Side-chain replacements in a minibinder against a Gordonia AbiEii/AbiGii toxin

The target was a nucleotidyl transferase of the AbiEii/AbiGii toxin family from Gordonia.

Target sequence: MAYASEEAFRAGLKARLSAEARTSRFSRDELAQTVTLQLFLARLFRSPDADQWILTGGTALQFRAPTQARPTADADLATRLDAEHMQHSLRQAAHPGPGDFGEFDITITATRSPGLFAGRIRYNIAGQRFSDATLDLATHREMLLPPNQCELH

Starting binder: MSKNYKPLLVFPFADPEGERGAILVYYDEEKKRIQVALADSYSFKRKGIFEKIREKLFEKFGLDKEISSIEDFTEGDEVDLIFFLIRELEKLSQ

Modelled complex:
Amino acid sequence: MAYASEEAFRAGLKARLSAEARTSRFSRDELAQTVTLQLFLARLFRSPDADQWILTGGTALQFRAPTQARPTADADLATRLDAEHMQHSLRQAAHPGPGDFGEFDITITATRSPGLFAGRIRYNIAGQRFSDATLDLATHREMLLPPNQCELH
Amino acid sequence: MSKNYKPLLVFPFADPEGERGAILVYYDEEKKRIQVALADSYSFKRKGIFEKIREKLFEKFGLDKEISSIEDFTEGDEVDLIFFLIRELEKLSQ
């Protein structure tokens, strides 16, 4: 759907979210978190550094392995970038480009495990918080099985 | 290679049997059209779920039509696609 402004997009998204929640098995909050996560992933994988990232469920093989993988409530991302360049890459992806309405605010914190970070993405539209989502981030990883390897039909 | 693709949506999911997959919607710069791909989900392939999703995406968005650039594909269109995919996966998960 086309929107004339950030305010129009916010109002439309909130109305759509309420309508979808009425018939979904997922709560309004779960749907909002999913939208937030998916919109950020789209920006990241369109960004100049997209080829430095893969979407994982803990390992690159999860896209190929039968069964046992569970849906994640957040995104697991791996990159060959170091911590400083990883943070720069994510913050660059957060800024809106052409056709984007909302803005992401990202907080990245180190974990006790070297090279592992926790990310929190907060999606704001027209100056108001819509929802947030979390990222599990692994740096210094080799890119062995990129997630864009798939069948075309 | 990946140089000629611009991802529009990366949608991870689990099928009803718990297998993981992803739906990729991307702009093919060489062919100047939007395309859909499904990362490996053996049970989804067997059930024809990918073809059903692709048919509905085509009906909704005309994804195999030639377009000059992705500038016409906005965050509003991404939201529509996200909710469409959630709804279709819920139906197929029943």
């Amino acid at each position: 759907m086309a929107y004339a402004s950030e305010e129009a997009f916010r109002a439309g998204l909130k109305a759509r979210l309420s309508a979808e929640a009425r018939t979904s098995r997922f709560s309004r909050d779960e749907l909002a978190q999913t939208v937030t996560l998916q919109l950020f992933l789209a920006r990241l994988f369109r960004s100049p550094d997209a080829d430095q990232w893969i979407l994982t469920g803990g390992t690159a093989l999860q896209f190929r392995a039968p069964t046992q993988a569970r849906p994640t409530a957040d995104a697991d991302l791996a990159t060959r970038l170091d911590a400083e360049h990883m943070q720069h890459s994510l913050r660059q992806a957060a800024h809106p480009g052409p056709g984007d309405f909302g803005e992401f605010d990202i907080t990245i914190t180190a974990t006790r495990s070297p090279g592992l970070f926790a990310g929190r993405i907060r999606y704001n539209i027209a100056g108001q918080r819509f929802s947030d989502a979390t990222l599990d981030l692994a740096t210094h990883r080799e890119m062995l099985l990129p997630p864009n390897q798939c069948e075309l039909h | 290679m990946s140089k000629n693709y611009k991802p529009l949506l990366v949608f991870p999911f689990a099928d009803p049997e718990g297998e993981r997959g992803a739906i990729l919607v991307y702009y093919d710069e060489e062919k100047k059209r939007i395309q859909v791909a499904l990362a490996d989900s053996y049970s989804f392939k067997r059930k024809g779920i990918f073809e059903k999703i692709r048919e509905k995406l085509f009906e909704k968005f005309g994804l195999d039509k030639e377009i000059s650039s992705i500038e016409d594909f906005t965050e509003g269109d991404e939201v529509d696609l996200i909710f469409f995919l959630i709804r279709e996966l819920e139906k197929l998960s029943q």

All structures and effects on binding came from computational prediction and were not measured.

The first candidate changed the binder's proline 7 to leucine, leucine 24 to methionine and phenylalanine 83 to leucine. With these replacements, the complex was predicted to stay about as strong as the starting baseline. Leu7 still lay against target Phe45, and Met24 traded target Cys150 for Pro147. In the binder's second helix, Leu83 lost target Val35 but kept Arg16, Leu17 and Glu20, apparently preserving enough nonpolar contact.

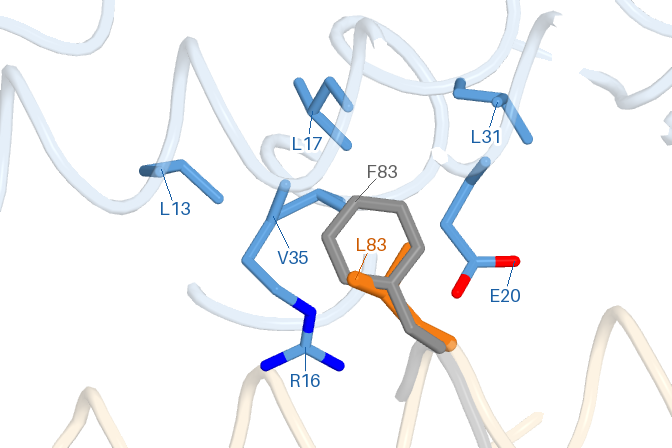
Phenylalanine 83 to leucine near target Arg16, Leu17, Glu20 and Val35, with the old side chain gray, the new one orange and target residues blue. The close-ups each come from a single predicted structure, whose polar contacts are dashed; a bond that most other predictions lack is treated as absent in the text.

Bearing lysine 45 to tyrosine, arginine 54 to asparagine and phenylalanine 83 to tryptophan, the next candidate was predicted to bind less strongly. Positions 45 and 54 had contributed little contact. Trp83 additionally reached target Leu31, but the binder shifted and its Glu75 lost a salt bridge to target Arg43. The larger ring may have fitted poorly.

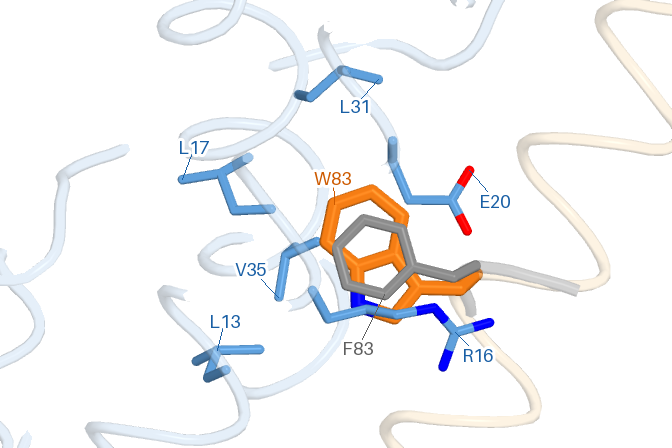
Phenylalanine 83 to tryptophan near target Arg16, Leu17, Leu31 and Val35.

For tyrosine 5 to arginine with aspartate 40 to glutamine, no appreciable effect on affinity was expected. Neither new side chain engaged the target steadily, and the old ones had hardly done so.

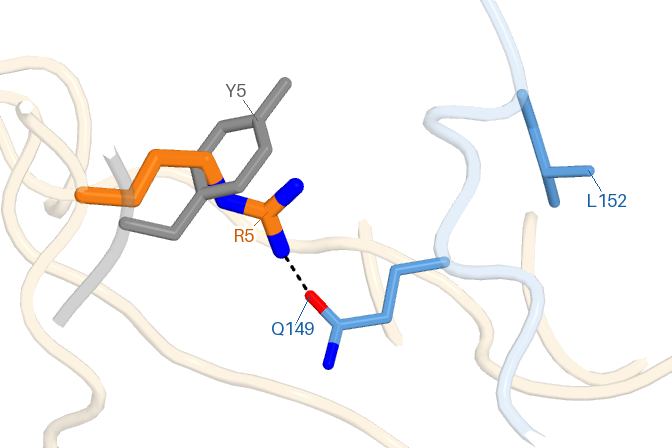
Tyrosine 5 to arginine, with target Gln149 and Leu152.

After valine 10 to leucine and arginine 87 to tyrosine, the modelled complex held about as well as before. Leu10 stayed against target Phe45. Tyr87 gave up a salt bridge to target Glu20 but also ended a like-charge approach to Arg16, and these effects may have cancelled.

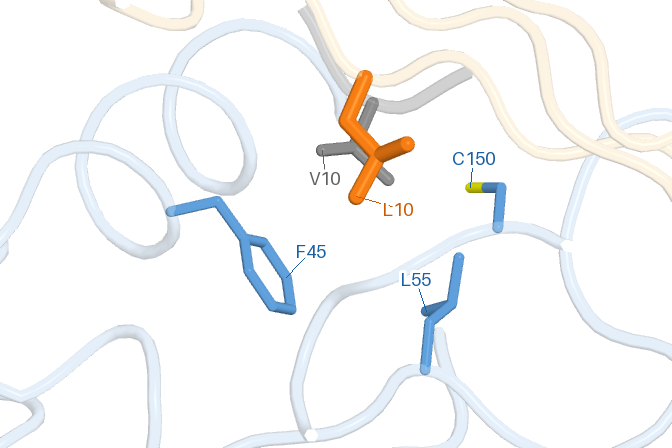
Valine 10 to leucine near target Phe45, Leu55 and Cys150.

Carrying glycine 21 to glutamine and glutamate 75 to glutamine, the binder had essentially unchanged predicted strength. Position 21 lost only a marginal contact. Neutral Gln75 forfeited the salt bridge to target Arg43 but escaped repulsion from Asp100 and still hydrogen-bonded to Tyr123 and the Phe101 backbone. The negative charge thus seemed dispensable.

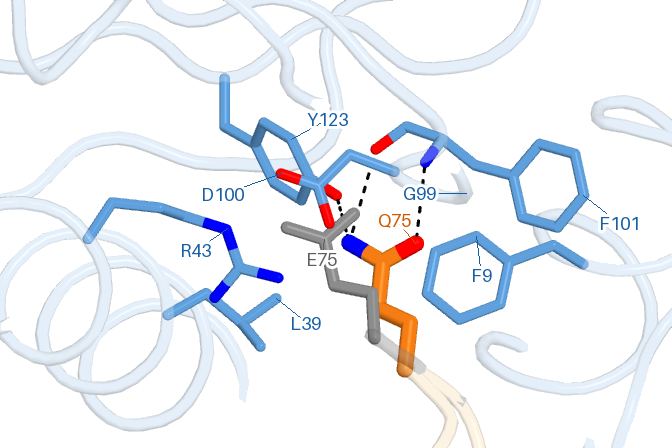
Glutamate 75 to glutamine near target Arg43, Asp100, Phe101 and Tyr123.

The computed effect of alanine 14 to valine, alanine 22 to aspartate and threonine 74 to leucine was detrimental. Val14 gained a backbone hydrogen bond to target Arg70, and Leu74 moved from target Gly99 to Ala2. Asp22 put a charge against target Leu55 where alanine had met Phe63. Stripping water from a carboxylate beside a nonpolar group is costly, which could explain the loss.

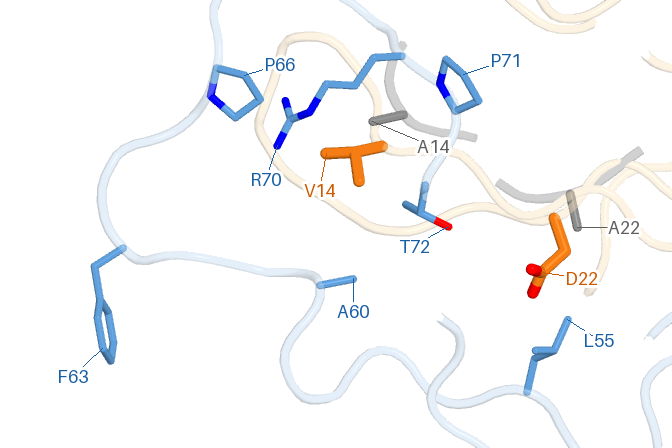
Alanine 14 to valine and alanine 22 to aspartate, with target Leu55, Phe63 and Arg70.

Owing to leucine 8 to glutamate, leucine 38 to phenylalanine and glutamate 78 to phenylalanine, the predicted complex weakened greatly. Glu78 had rested on target Leu39 and formed a salt bridge with Arg46, whereas Phe78 only grazed them. Position 8 also lost its backbone hydrogen bond to that arginine, while position 38 remained peripheral. Losing both polar links was a plausible cause.

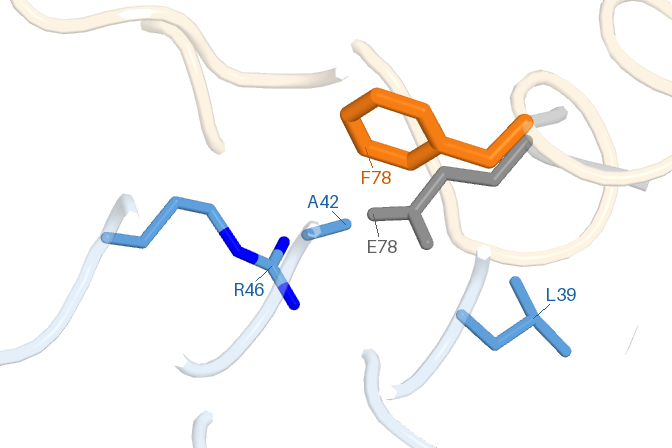
Glutamate 78 to phenylalanine near target Leu39, Ala42 and Arg46.

With threonine 74 to methionine and phenylalanine 83 to valine, the binder was expected to bind far less strongly. Met74 kept the contact with target Gly99. Val83 reached only target Glu20, leaving Arg16, Leu17 and Val35, and was probably too short to fill the site.

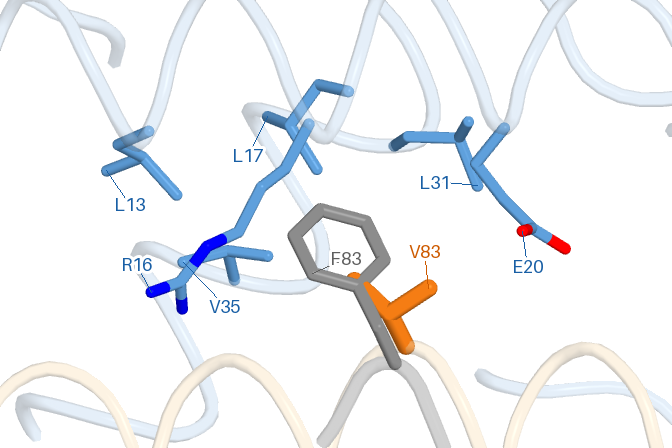
Phenylalanine 83 to valine near target Arg16, Leu17, Glu20 and Val35.

Proline 7 to lysine with glutamate 19 to valine had little predicted effect on affinity. Lys7 lay against target Phe45, presumably through its aliphatic stem, and also reached Asn148. Position 19 stayed clear of the target.

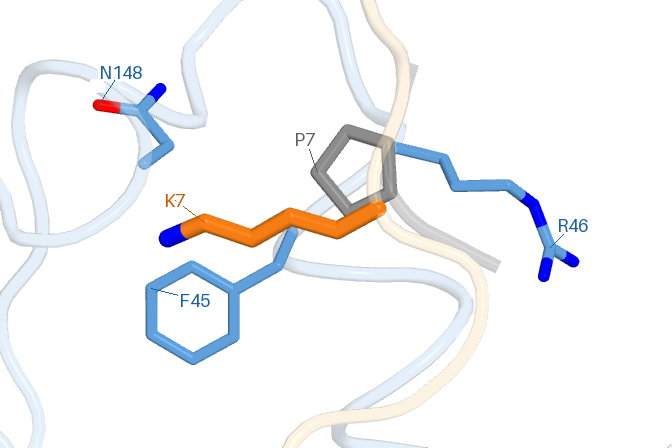
Proline 7 to lysine near target Phe45, Arg46 and Asn148.

Following phenylalanine 83 to histidine and glutamate 90 to asparagine, the computed complex became much weaker. No reliable binding arrangement emerged, so new contacts could not be assigned. The candidate had put a smaller, polar ring in a largely nonpolar site and removed a glutamate that hydrogen-bonded to target Ser24 and the Arg25 backbone. Either change might have been responsible.

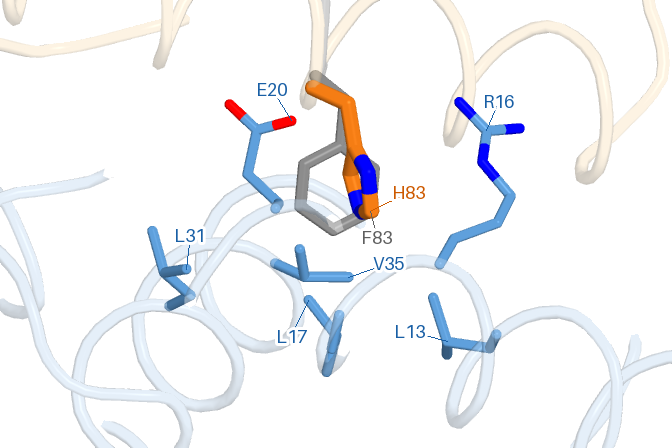
Phenylalanine 83 to histidine, with target Arg16, Leu17, Glu20 and Val35.

Bearing threonine 74 to valine and phenylalanine 83 to glutamine, the binder was predicted to bind much less strongly. Val74 still touched target Gly99. Gln83 hydrogen-bonded to target Arg16 and Glu20 but abandoned Leu17 and Val35, suggesting that polar bonds could not substitute for nonpolar packing here.

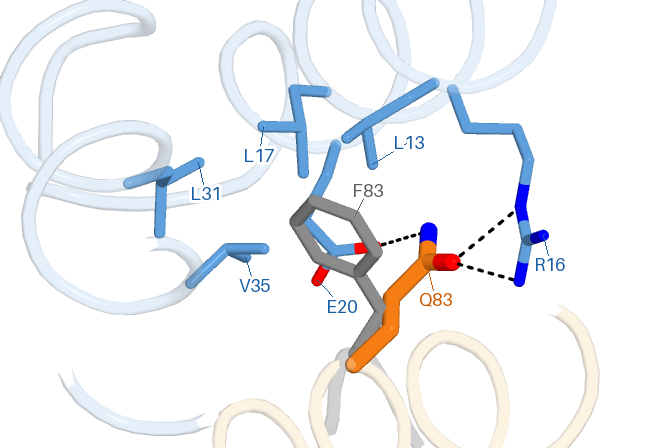
Phenylalanine 83 to glutamine near target Arg16, Leu17, Glu20 and Val35.

The expected effect of leucine 24 to phenylalanine, threonine 74 to isoleucine and glycine 76 to lysine was beneficial, and this candidate became the baseline. Phe24 met target Pro147 instead of Cys150, Ile74 only brushed the target, and Lys76 gained a backbone hydrogen bond to target Met1. As the binder shifted, its Arg20 formed a salt bridge with target Asp76, while its Glu75 lost both the attraction to Arg43 and the repulsion from Asp100. The gain may have come from this repositioning, and no single replacement could be credited.

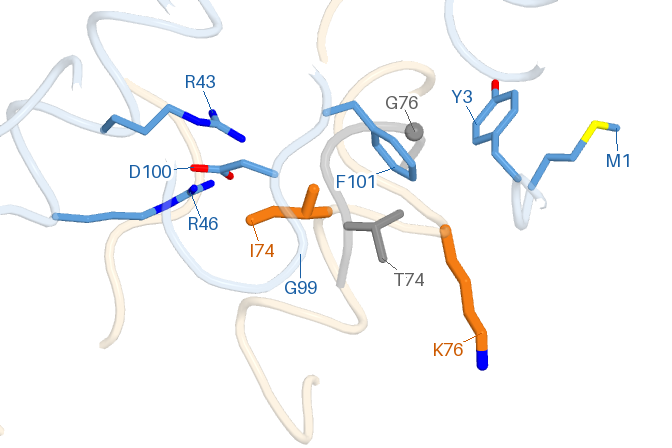
Threonine 74 to isoleucine and glycine 76 to lysine, with target Met1, Arg43, Gly99 and Asp100.

Owing to proline 7 to valine and alanine 39 to serine, the modelled complex strengthened, and both were carried into a new baseline. Val7 kept the packing on target Phe45 and the backbone hydrogen bond to Arg46, while Ser39 merely grazed target Pro147. Along the first strand, binder Val10 moved from target Leu55 to Leu41, and Pro12 gained contact with target Leu37 and a backbone hydrogen bond to Thr72. Valine suits an extended strand and may have helped this one settle, although it was not tried alone.

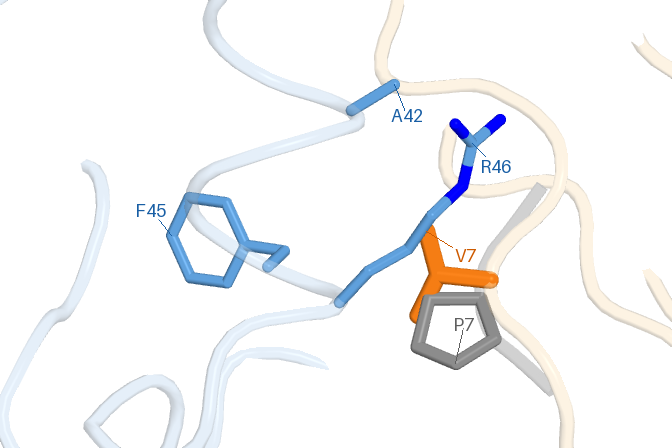
Proline 7 to valine near target Ala42, Phe45 and Arg46.

Carrying alanine 37 to arginine and isoleucine 86 to threonine, the binder matched the baseline in predicted strength and was not adopted. The long Arg37 reached target Gln149, Cys150 and Leu152, while Thr86 exchanged target Leu31 for Phe26. Losses elsewhere, including the salt bridge from binder Glu78 to target Arg43, perhaps offset the added packing.

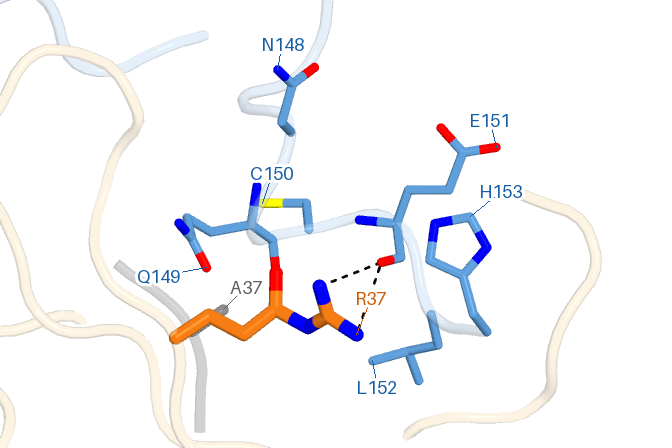
Alanine 37 to arginine near target Gln149, Cys150 and Leu152.

For lysine 76 to tyrosine with aspartate 80 to tryptophan, the predicted effect on affinity was unfavorable. Both original residues had hydrogen-bonded to the backbone of target Met1, and Asp80 had formed a salt bridge with target Arg16. The aromatic replacements kept none of these links and offered almost no packing in return.

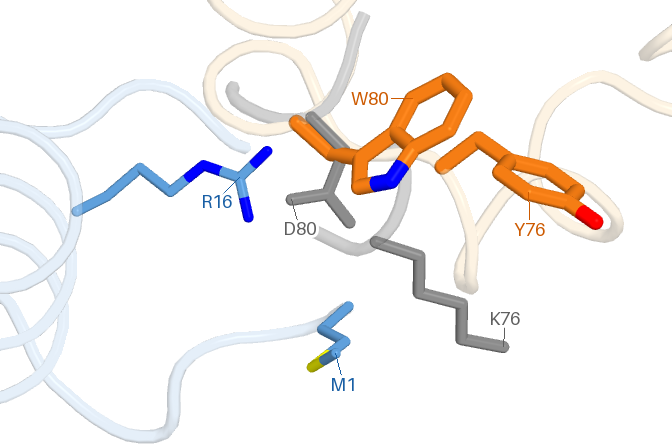
Aspartate 80 to tryptophan and lysine 76 to tyrosine, with target Met1 and Arg16.

After glutamate 17 to lysine, arginine 54 to glycine and isoleucine 70 to serine, the computed complex weakened sharply. Lys17 lost a faint contact with target Pro66, Gly54 no longer packed against Leu152, and Ser70 left Arg46. Binder residues 7 and 8 also lost their backbone hydrogen bonds to that arginine. Glycine may additionally have destabilized the binder's first helix.

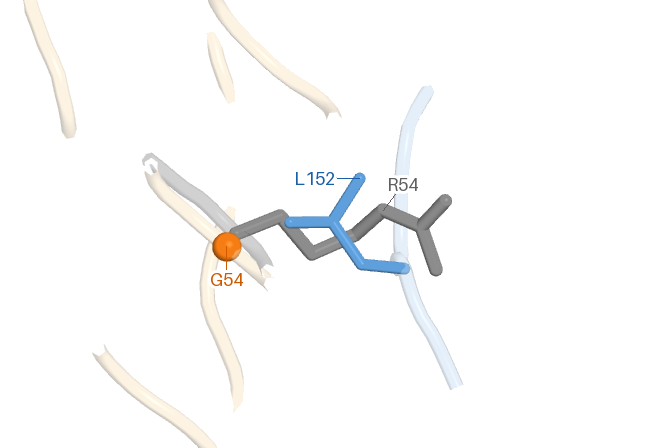
Arginine 54 to glycine beside target Leu152.

Bearing glutamate 17 to lysine, isoleucine 70 to serine and glutamate 75 to lysine, the binder was expected to bind far more weakly. Lys17 and Ser70 again made no steady contact, Lys75 moved from target Ala2 to Gly99, and binder Glu78 lost its salt bridge to target Arg43. Since Arg54 was intact, suspicion fell on the two replacements shared with the previous candidate, particularly the one that removed packing on target Arg46.

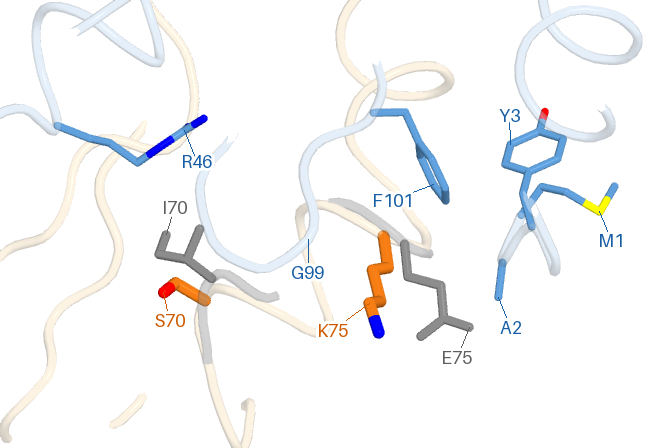
Glutamate 75 to lysine and isoleucine 70 to serine, with target Ala2, Arg46 and Gly99.

The modelled effect of arginine 20 to lysine, aspartate 40 to lysine and lysine 76 to glycine was detrimental. Arg20 had formed salt bridges with target Asp74 and Asp76, but Lys20, lacking the broad guanidinium group, held only the latter. Lys40 gained contacts from target Asn148 to Glu151, and Gly76 kept the backbone bond to target Met1. The new contacts apparently did not compensate for the lost bridge and for looser contact around target Arg46.

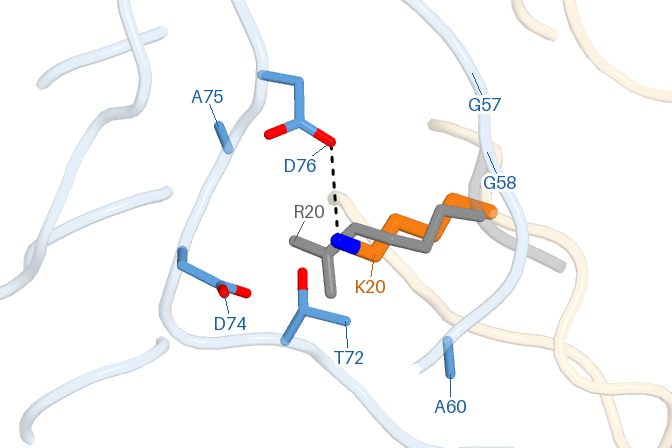
Arginine 20 to lysine near target Gly58, Asp74 and Asp76.

The best design overall carried Val7, Phe24, Ser39, Ile74 and Lys76. It was predicted to bind far better than the starting binder, with a confidently modelled interface.

Final binder: MSKNYKVLLVFPFADPEGERGAIFVYYDEEKKRIQVALSDSYSFKRKGIFEKIREKLFEKFGLDKEISSIEDFIEKDEVDLIFFLIRELEKLSQ

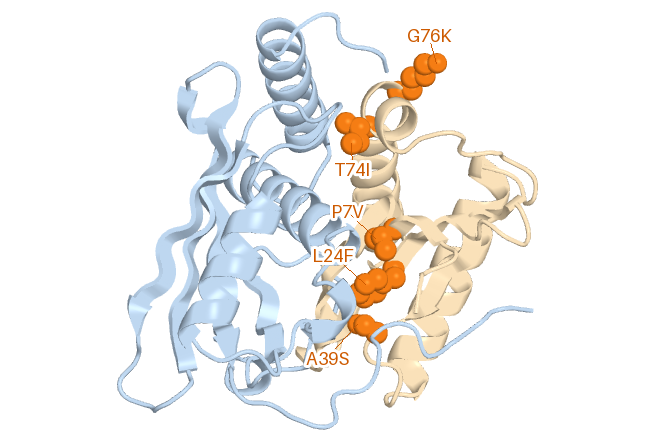
The final complex, with the target pale blue, the binder pale orange and side chains that differ from the start as orange spheres.

The predictions favored a binder that engaged this target through its second helix and first strand together. On the helix, position 83 called for a sizeable nonpolar side chain against target Leu17 and Val35 and the stems of Arg16 and Glu20. Phenylalanine served and leucine was tolerated, whereas candidates with larger, shorter or polar residues there fared worse. The predictions also favored acids at 78 and 80, facing target Arg43, Arg46 and Arg16, isoleucine at 70 against Arg46, and glutamate at 90 beside Ser24.

On the strands, the favored arrangement placed Val7, Val10 and Phe24 against target Phe45, kept backbone hydrogen bonds to target Arg46, Arg70 and Thr72, and used Arg20 to span target Asp74 and Asp76. Although every replacement was tried in combination, the predictions argued against aromatic rings in place of the two helix acids, a charge at 22 beside target Leu55, and trimming side chains that packed on target Arg46 or Leu152.